Researcher: The target is an HMA domain-containing protein from Pseudomonadota, possibly just one domain of it: MKLSIEDMSCEGCARSVTRAIQRVDPGAEVVVDRPGGTAEVTTAASGEALLAALAQAGYPSQILSR

The starting binder is an antibody Fv: VH: EVQLVESGGGLVQPGGSLRLSCAASGFTSRYRAMHWVRQAPGKGLEWVASIDRLEGANYYADSVKGRFTISADTSKNTAYLQMNSLRAEDTAVYYCAREELYTGIEYWGQGTLVTVSS VL: DIQMTQSPSSLSASVGDRVTITCRASQSIRNELAWYQQKPGKAPKLLIYSASTLQSGVPSRFSGSRSGTDFTLTISSLQPEDFATYYCQQEFGDSWTFGQGTKVEIK

Predicted starting complex, target first:
Amino acid sequence: MKLSIEDMSCEGCARSVTRAIQRVDPGAEVVVDRPGGTAEVTTAASGEALLAALAQAGYPSQILSR
Amino acid sequence: EVQLVESGGGLVQPGGSLRLSCAASGFTSRYRAMHWVRQAPGKGLEWVASIDRLEGANYYADSVKGRFTISADTSKNTAYLQMNSLRAEDTAVYYCAREELYTGIEYWGQGTLVTVSS
Amino acid sequence: DIQMTQSPSSLSASVGDRVTITCRASQSIRNELAWYQQKPGKAPKLLIYSASTLQSGVPSRFSGSRSGTDFTLTISSLQPEDFATYYCQQEFGDSWTFGQGTKVEIK
Repeated sequence: MKLSIEDMSCEGCARSVTRAIQRVDPGAEVVVDRPGGTAEVTTAASGEALLAALAQAGYPSQILSR
Repeated sequence: EVQLVESGGGLVQPGGSLRLSCAASGFTSRYRAMHWVRQAPGKGLEWVASIDRLEGANYYADSVKGRFTISADTSKNTAYLQMNSLRAEDTAVYYCAREELYTGIEYWGQGTLVTVSS
Repeated sequence: DIQMTQSPSSLSASVGDRVTITCRASQSIRNELAWYQQKPGKAPKLLIYSASTLQSGVPSRFSGSRSGTDFTLTISSLQPEDFATYYCQQEFGDSWTFGQGTKVEIK
């Protein structure tokens, strides 16, 4: 699953995004592309659950693929 | 019933050392982070140290870096704080604290008092 | 470490009053802010996480909000059991720093 994530320009943003995703699925594999504003996520969780958790952490996001 | 129990506090002279333990029981899931948070008598909360299991990393407040070491033994559900080169300003109640899901610190122990005095 | 500046340091209010406590972060922390209540001789209790999400079992009179790096805890109608000290805490970076606390006294 690939996500587009807004406002990832900060130091610590990759950590914050990763924590938000793993709040939903502790076993998720997350690879953050901070300059590109995307994350690749391997998870059993729904895309909707990830978008909600990211919004809760302050990161508006969208599903790009999968 | 979930529980965090700190132990190992006491009176120690400046320059001395103590090791605090935090035993966890009754939890059905793995923690995401464990913390030590202290509170000097009549003062506010001060974060001391954390283990973040996701990143496999340990973090320390500037006031304790190089003097304190946080560790955990997941097989015993126990976290530790090794405190070296203790100073009077380290006198506080030390709380063990646990985050299950990165949703803030849900679980706190009752605290253990460390007094650093000559 | 990220500094959290909390205000006021103390306040007095009557039962039924609307109470507002603020924290300002020294840099952007997104929504990664929690609020805690602490009563004398007790460990802190989590009230709100992610700036505005109410912890399970916390009364709905508590609410949180964010504007940039400014965060607000509101108690819409103060109750006798809300006499306590309140702390904000950030969990954004590689630190978990607290504000200085706000003591709320009733009457």

Numbering runs sequentially along each chain. Where does the antibody sit?

Modeller: It covers a helical surface that includes target Arg15, Ser16, Arg19, Gln22 and Arg23, and reaches across to target Asp7, Cys10 and the stretch from Gln56 to Tyr59. All structures and binding effects here are computed predictions, not experimental findings.

Researcher: Heavy-chain Glu55 rests against target Arg15. How would you characterise the effect of E55F on binding?

Modeller: Unfavourable: predicted binding suffers, so Glu55 stays. The variant has no reliable pose from which to read contacts. A rigid aromatic ring may fit poorly here.

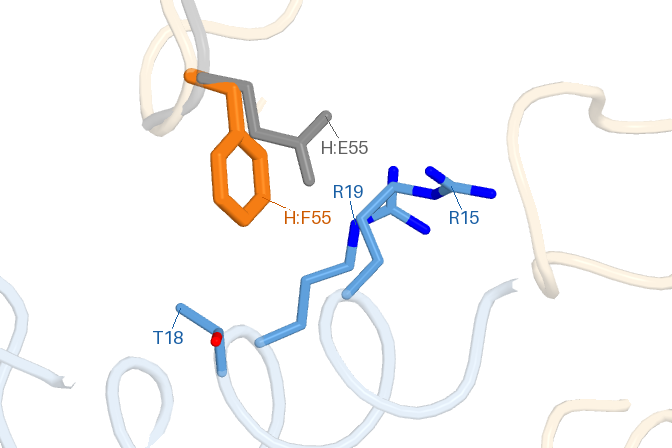
Heavy-chain E55F laid onto the parent's pose, with the old side chain gray, the new one orange, and target Arg15, Thr18 and Arg19 blue. Only one of the repeated predictions is pictured each time, with dashes for its possible hydrogen bonds; the discussion ignores those that don't recur across predictions.

Researcher: Heavy-chain Leu54 touches target Gln22, next to the Glu55 contact with target Arg15. Do heavy-chain L54D and E55D together improve complementarity?

Modeller: No, modelled binding worsens, and neither is kept. The antibody's placement is uncertain. Acids might seem suited to an arginine-rich helix, but short aspartates probably give up packing surface.

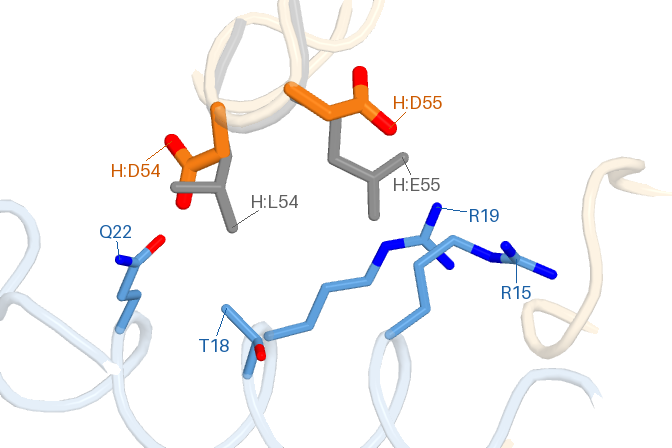
Heavy-chain L54D and E55D laid onto the parent's pose, near target Arg15, Thr18, Arg19 and Gln22.

Researcher: Heavy-chain Asp52 forms a salt bridge with target Arg19. Heavy-chain Tyr102 lies against that arginine and makes a backbone hydrogen bond to target Arg23. Is D52P with Y102H an improvement over the parent sequence?

Modeller: No, it is a predicted step backward, and the parent stands. No dependable pose emerges. Proline cannot form the salt bridge and may distort the loop, though the effects of the two changes cannot be separated.

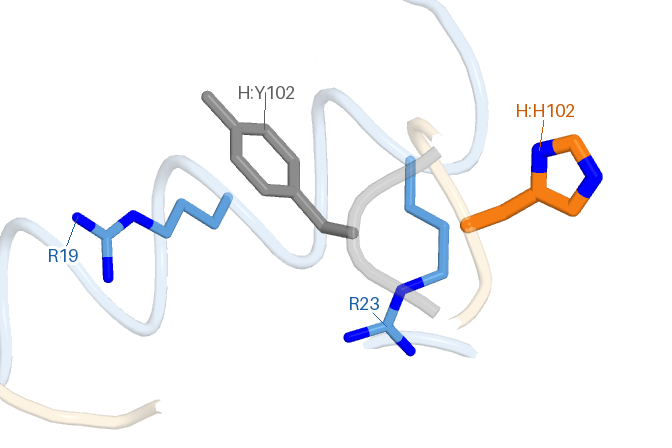
Heavy-chain Y102H laid onto the parent's pose, beside target Arg19 and Arg23.

Researcher: Heavy-chain Glu55 touches target Arg15, and light-chain Trp96 touches target Arg19. Can you tell me whether E55L with W96Y improves or worsens binding?

Modeller: It improves predicted binding, and this becomes the parent sequence. Leu55 lies along target Arg15, Thr18 and Arg19, while Tyr96 hydrogen-bonds to Arg15. Arginine offers both a hydrocarbon stem and a polar tip, which may explain why leucine and a hydroxyl suit it, though the credit belongs to the pair.

Elsewhere, heavy-chain Arg32 settles against target Arg19 despite their like charges, and heavy-chain Leu54 reaches target Pro26. Heavy-chain Tyr102 and Thr103 lose their contacts with target Arg23, and Tyr102 also leaves Arg19.

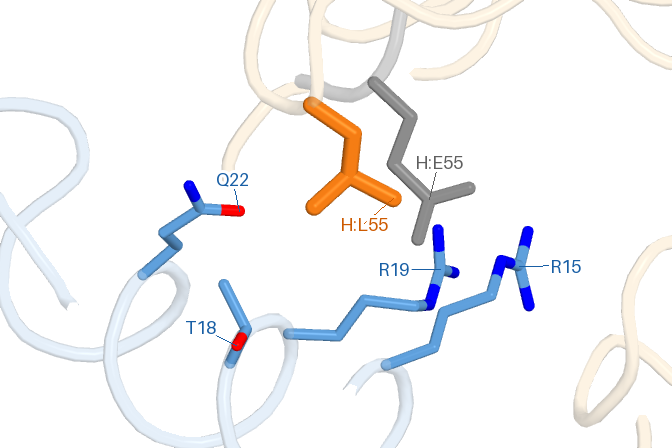
Heavy-chain E55L with target Arg15, Thr18, Arg19 and Gln22.

Researcher: Light-chain Tyr96 now hydrogen-bonds to target Arg15. What is the expected affinity change for Y96E?

Modeller: A large predicted decrease, so Tyr96 stays. There is no trustworthy pose, but I infer that a complementary charge cannot replace the ring's bulk and reach.

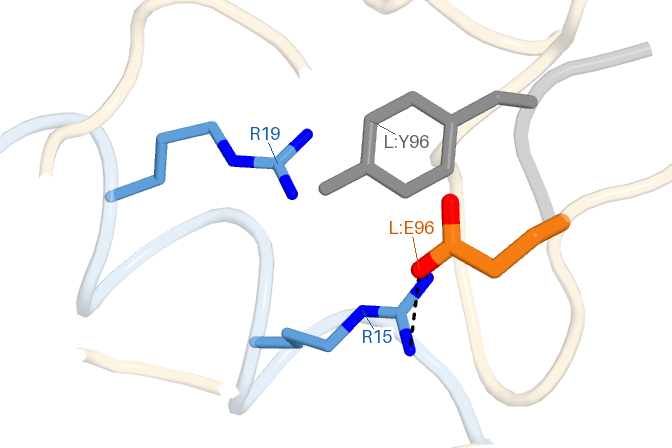
Light-chain Y96E with target Arg15 and Arg19.

Researcher: Heavy-chain Tyr102 now touches target Pro26. Light-chain Phe92 covers target Cys10, Gly12 and Ser16, with a backbone hydrogen bond to Arg15. How would you characterise Y102H with F92I?

Modeller: Favourable: computed binding improves, and both carry forward. His102 hydrogen-bonds to the backbone of target Arg23. Ile92 covers the same patch as phenylalanine, without the Arg15 bond in this pose.

Heavy-chain Arg32 gains a hydrogen bond to the target Arg19 backbone and contact with Gln22, and heavy-chain Leu101 meets target Arg23. Light-chain Arg30 loses its bond to the target Asp7 backbone, and light-chain Glu91 its salt bridge with target Arg19. The smaller side chains may let the loops settle differently. Since Y102H also appeared in the weaker D52P variant, proline is the likelier cause of that setback.

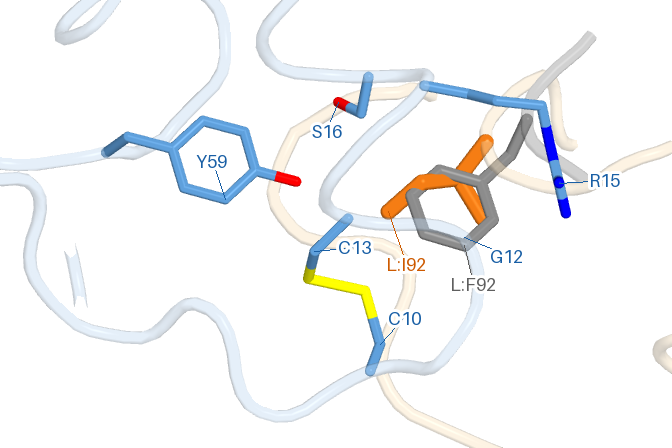
Light-chain F92I with target Cys10, Gly12, Cys13, Arg15, Ser16 and Tyr59.

Researcher: Heavy-chain Leu55 currently rests on target Thr18 and Arg19. Does L55V improve complementarity?

Modeller: No, predicted binding worsens sharply, and Leu55 stays. The pose is unresolved. Valine is also hydrophobic, but it is shorter and branches nearer the backbone, so it may not reach the helix.

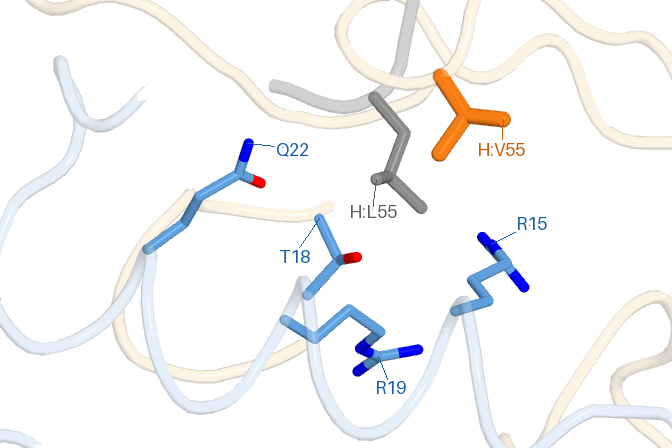
Heavy-chain L55V with target Arg15, Thr18, Arg19 and Gln22.

Researcher: Heavy-chain Arg32 touches and hydrogen-bonds to target Arg19 and Gln22. Light-chain Arg30 forms a salt bridge with target Asp7, bonds to the Gly58 backbone and leans on Tyr59. Is heavy-chain R32Y with light-chain R30Y an improvement?

Modeller: No, it is a long step backward in the predictions, and both are dropped. No clear pose results. Losing the Asp7 salt bridge is a plausible cause, but either change could be responsible.

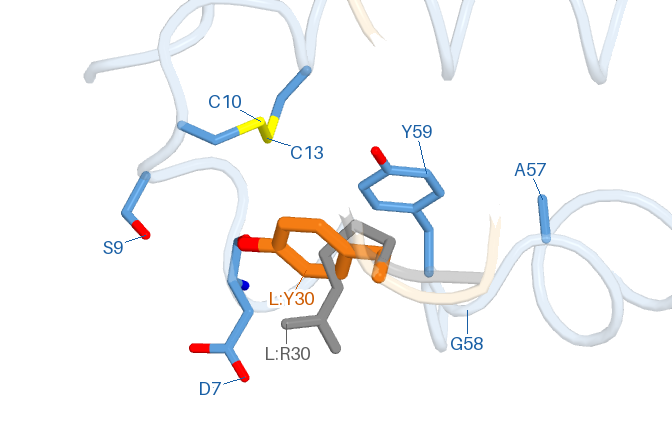
Light-chain R30Y with target residues including Asp7, Gly58 and Tyr59.

Researcher: Heavy-chain Leu101 touches target Arg23 and Pro26. Light-chain Glu32 hydrogen-bonds to target Ser16 and forms a salt bridge with Arg23. Does L101I with E32Q improve or worsen binding?

Modeller: It improves modelled binding, and both join the parent sequence. Ile101 keeps leucine's partners, while Gln32 bonds to the backbone of target Ala57 instead. Target Arg23 gains hydrogen bonds from light-chain Ser50 and the heavy-chain Thr103 backbone, which may compensate for the salt bridge. Heavy-chain Arg32 loses its bond to the target Arg19 backbone and its packing against Gln22.

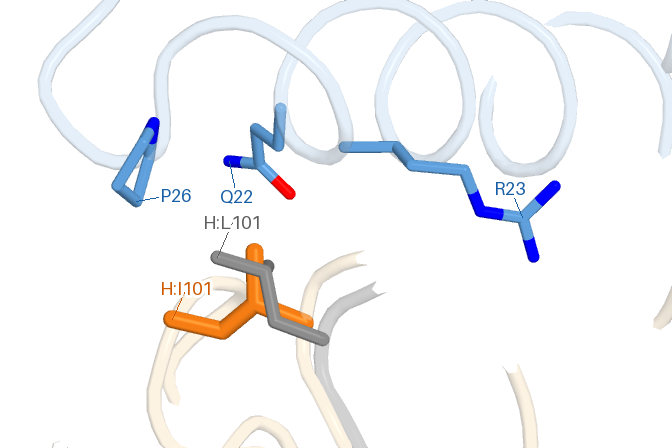
Heavy-chain L101I with target Gln22, Arg23 and Pro26.

Researcher: Heavy-chain Arg32 still touches target Arg19 and bonds to Gln22, while light-chain Ile92 covers target Cys10, Gly12 and Ser16. What affinity change is expected for R32Y with I92L?

Modeller: A steep predicted decrease, so neither is kept. The complex has no convincing arrangement. Both variants containing R32Y fare badly, which casts suspicion on it, but leucine's different branching could also matter.

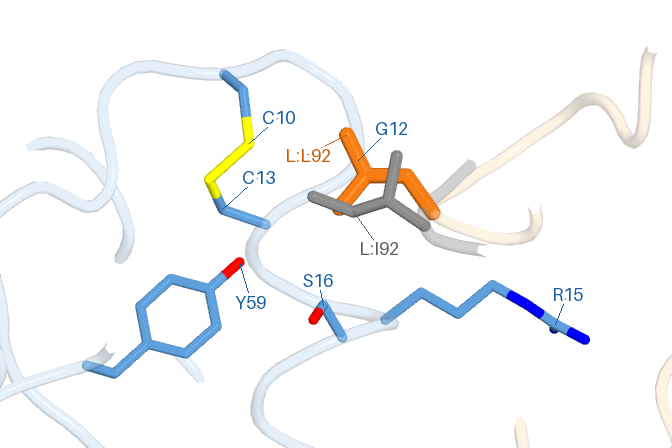
Light-chain I92L with target residues including Cys10, Gly12 and Ser16.

Researcher: Heavy-chain Leu55 lies along target Arg15, Thr18 and Arg19, and light-chain Ile92 covers that same Cys10 patch. How would you characterise L55S with I92E?

Modeller: Strongly unfavourable: predicted binding suffers badly, and the parent stands. Without a reliable pose, I can only infer that polar side chains sacrifice useful nonpolar packing at one or both positions.

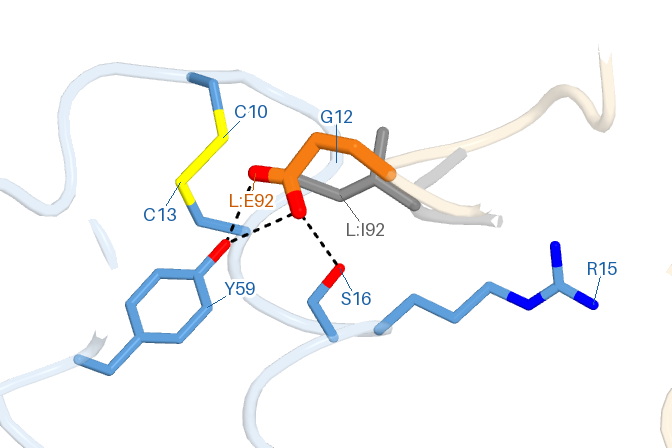
Light-chain I92E with target residues including Cys10, Gly12 and Ser16.

Researcher: Heavy-chain Glu99 forms a salt bridge with target Arg19, and light-chain Thr53 hydrogen-bonds to target Gln56. Do E99Y and T53Y improve complementarity?

Modeller: No, computed binding worsens greatly, and both are discarded. The new contacts are uncertain. The pair removes a charge partner for Arg19 and adds bulky rings, either of which might disrupt the fit.

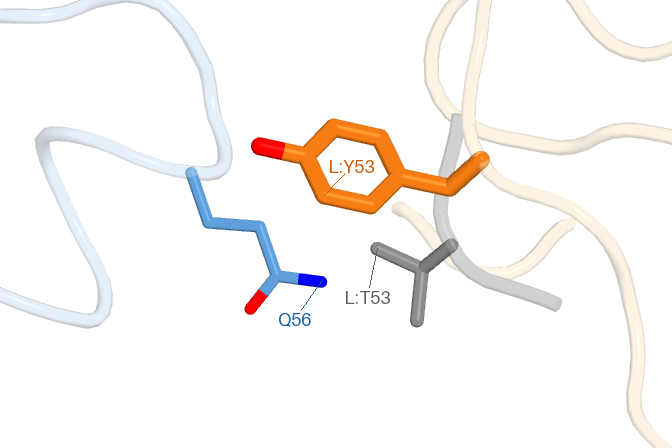
Light-chain T53Y with target Gln56.

Researcher: Alongside that heavy-chain Glu99 salt bridge, light-chain Tyr96 now hydrogen-bonds to target Arg19. Is E99D with Y96F an improvement over the parent sequence?

Modeller: No, it is a major predicted step backward, with no settled pose, and neither carries forward. Aspartate shortens the acid's reach and phenylalanine lacks the hydroxyl, so even these conservative changes may leave Arg19 poorly held.

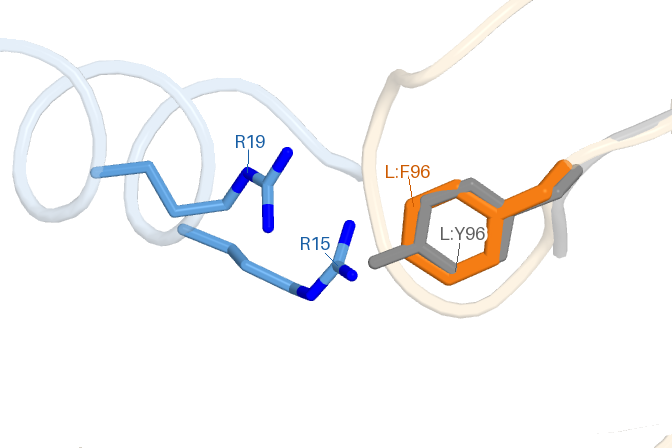
Light-chain Y96F laid onto the parent's pose, beside target Arg15 and Arg19.

Researcher: Heavy-chain Ala33 makes no consistent contact with the target. Can you tell me whether A33G improves or worsens binding?

Modeller: It improves predicted binding and is kept. Gly33 has no lasting target contact either. Neighbouring Arg32 regains its bond to the target Arg19 backbone, light-chain Gln32 meets target Ser16, and light-chain Tyr96 loses its bond to target Arg19. These shifts do not clearly explain the gain, though glycine may give the loop room to adjust.

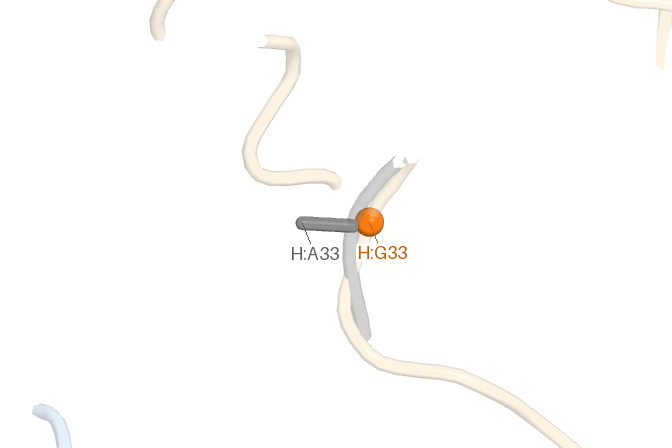
Heavy-chain A33G, with no target residue near enough to be drawn.

Researcher: Heavy-chain Leu54 touches target Gln22 and Pro26, with a backbone hydrogen bond to Gln22. Light-chain Ser50 bonds to target Arg23 and touches Gln56. What is the expected affinity change for L54T with S50D?

Modeller: A large predicted decrease, so the parent stands. Asp50 forms a salt bridge with target Arg23, but Thr54 only grazes Gln22. Heavy-chain Asp52 switches its salt bridge from target Arg19 to Arg15, and heavy-chain Leu55 leaves target Thr18 and Arg19. Light-chain Arg30 and Gln32 gain hydrogen bonds to the target's Asp7 backbone and Arg19, respectively. The lost heavy-chain packing probably outweighs the new polar contacts.

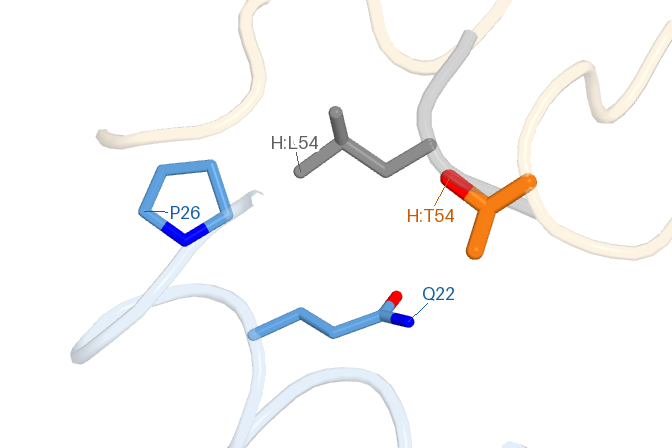
Heavy-chain L54T with target Gln22 and Pro26.

Researcher: Which design is best overall?

Modeller: The one carrying heavy-chain A33G, E55L, L101I and Y102H with light-chain E32Q, F92I and W96Y. It is predicted to bind far better than the start, with a confidently modelled interface. Its sequence is: VH: EVQLVESGGGLVQPGGSLRLSCAASGFTSRYRGMHWVRQAPGKGLEWVASIDRLLGANYYADSVKGRFTISADTSKNTAYLQMNSLRAEDTAVYYCAREEIHTGIEYWGQGTLVTVSS VL: DIQMTQSPSSLSASVGDRVTITCRASQSIRNQLAWYQQKPGKAPKLLIYSASTLQSGVPSRFSGSRSGTDFTLTISSLQPEDFATYYCQQEIGDSYTFGQGTKVEIK

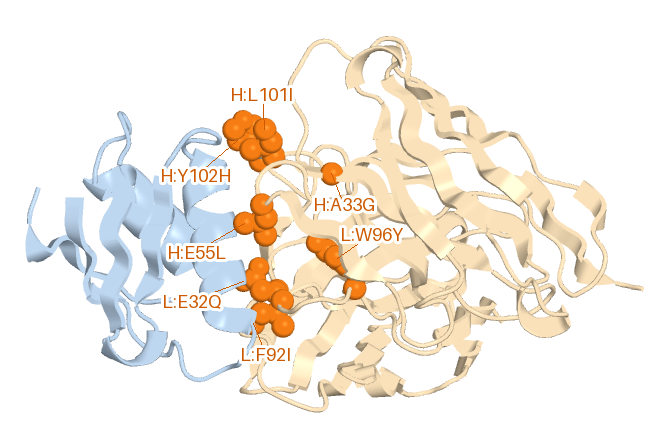
The whole final complex, with the target pale blue, the binder pale orange and side chains that differ from the start as orange spheres.

Researcher: What does this target want from a binder?

Modeller: The predictions favour nonpolar packing along the arginine-rich helix, combined with well-placed polar partners. On the heavy chain, that means leucines at 54 and 55, Ile101 against target Arg23 and Pro26, and His102 bonding to the target backbone. Heavy-chain Asp52 and Glu99 pair with target Arg19, while Arg32 lies against it, with glycine preferred at 33.

On the light chain, they favour Ile92 over the target's Cys10 patch, Tyr96 offering a ring and hydroxyl near target Arg15, Arg30 facing target Asp7, and neutral Gln32 bonding to the target Ala57 backbone.

They disfavour short or aromatic side chains at heavy-chain 55, acids in place of packing residues, and changes to the acidic partners of target Arg19 or to heavy-chain Arg32 and light-chain Arg30. The evidence is cleanest for heavy-chain 33 and 55 and light-chain 96, where single changes isolate the effect; the other preferences rest on paired changes.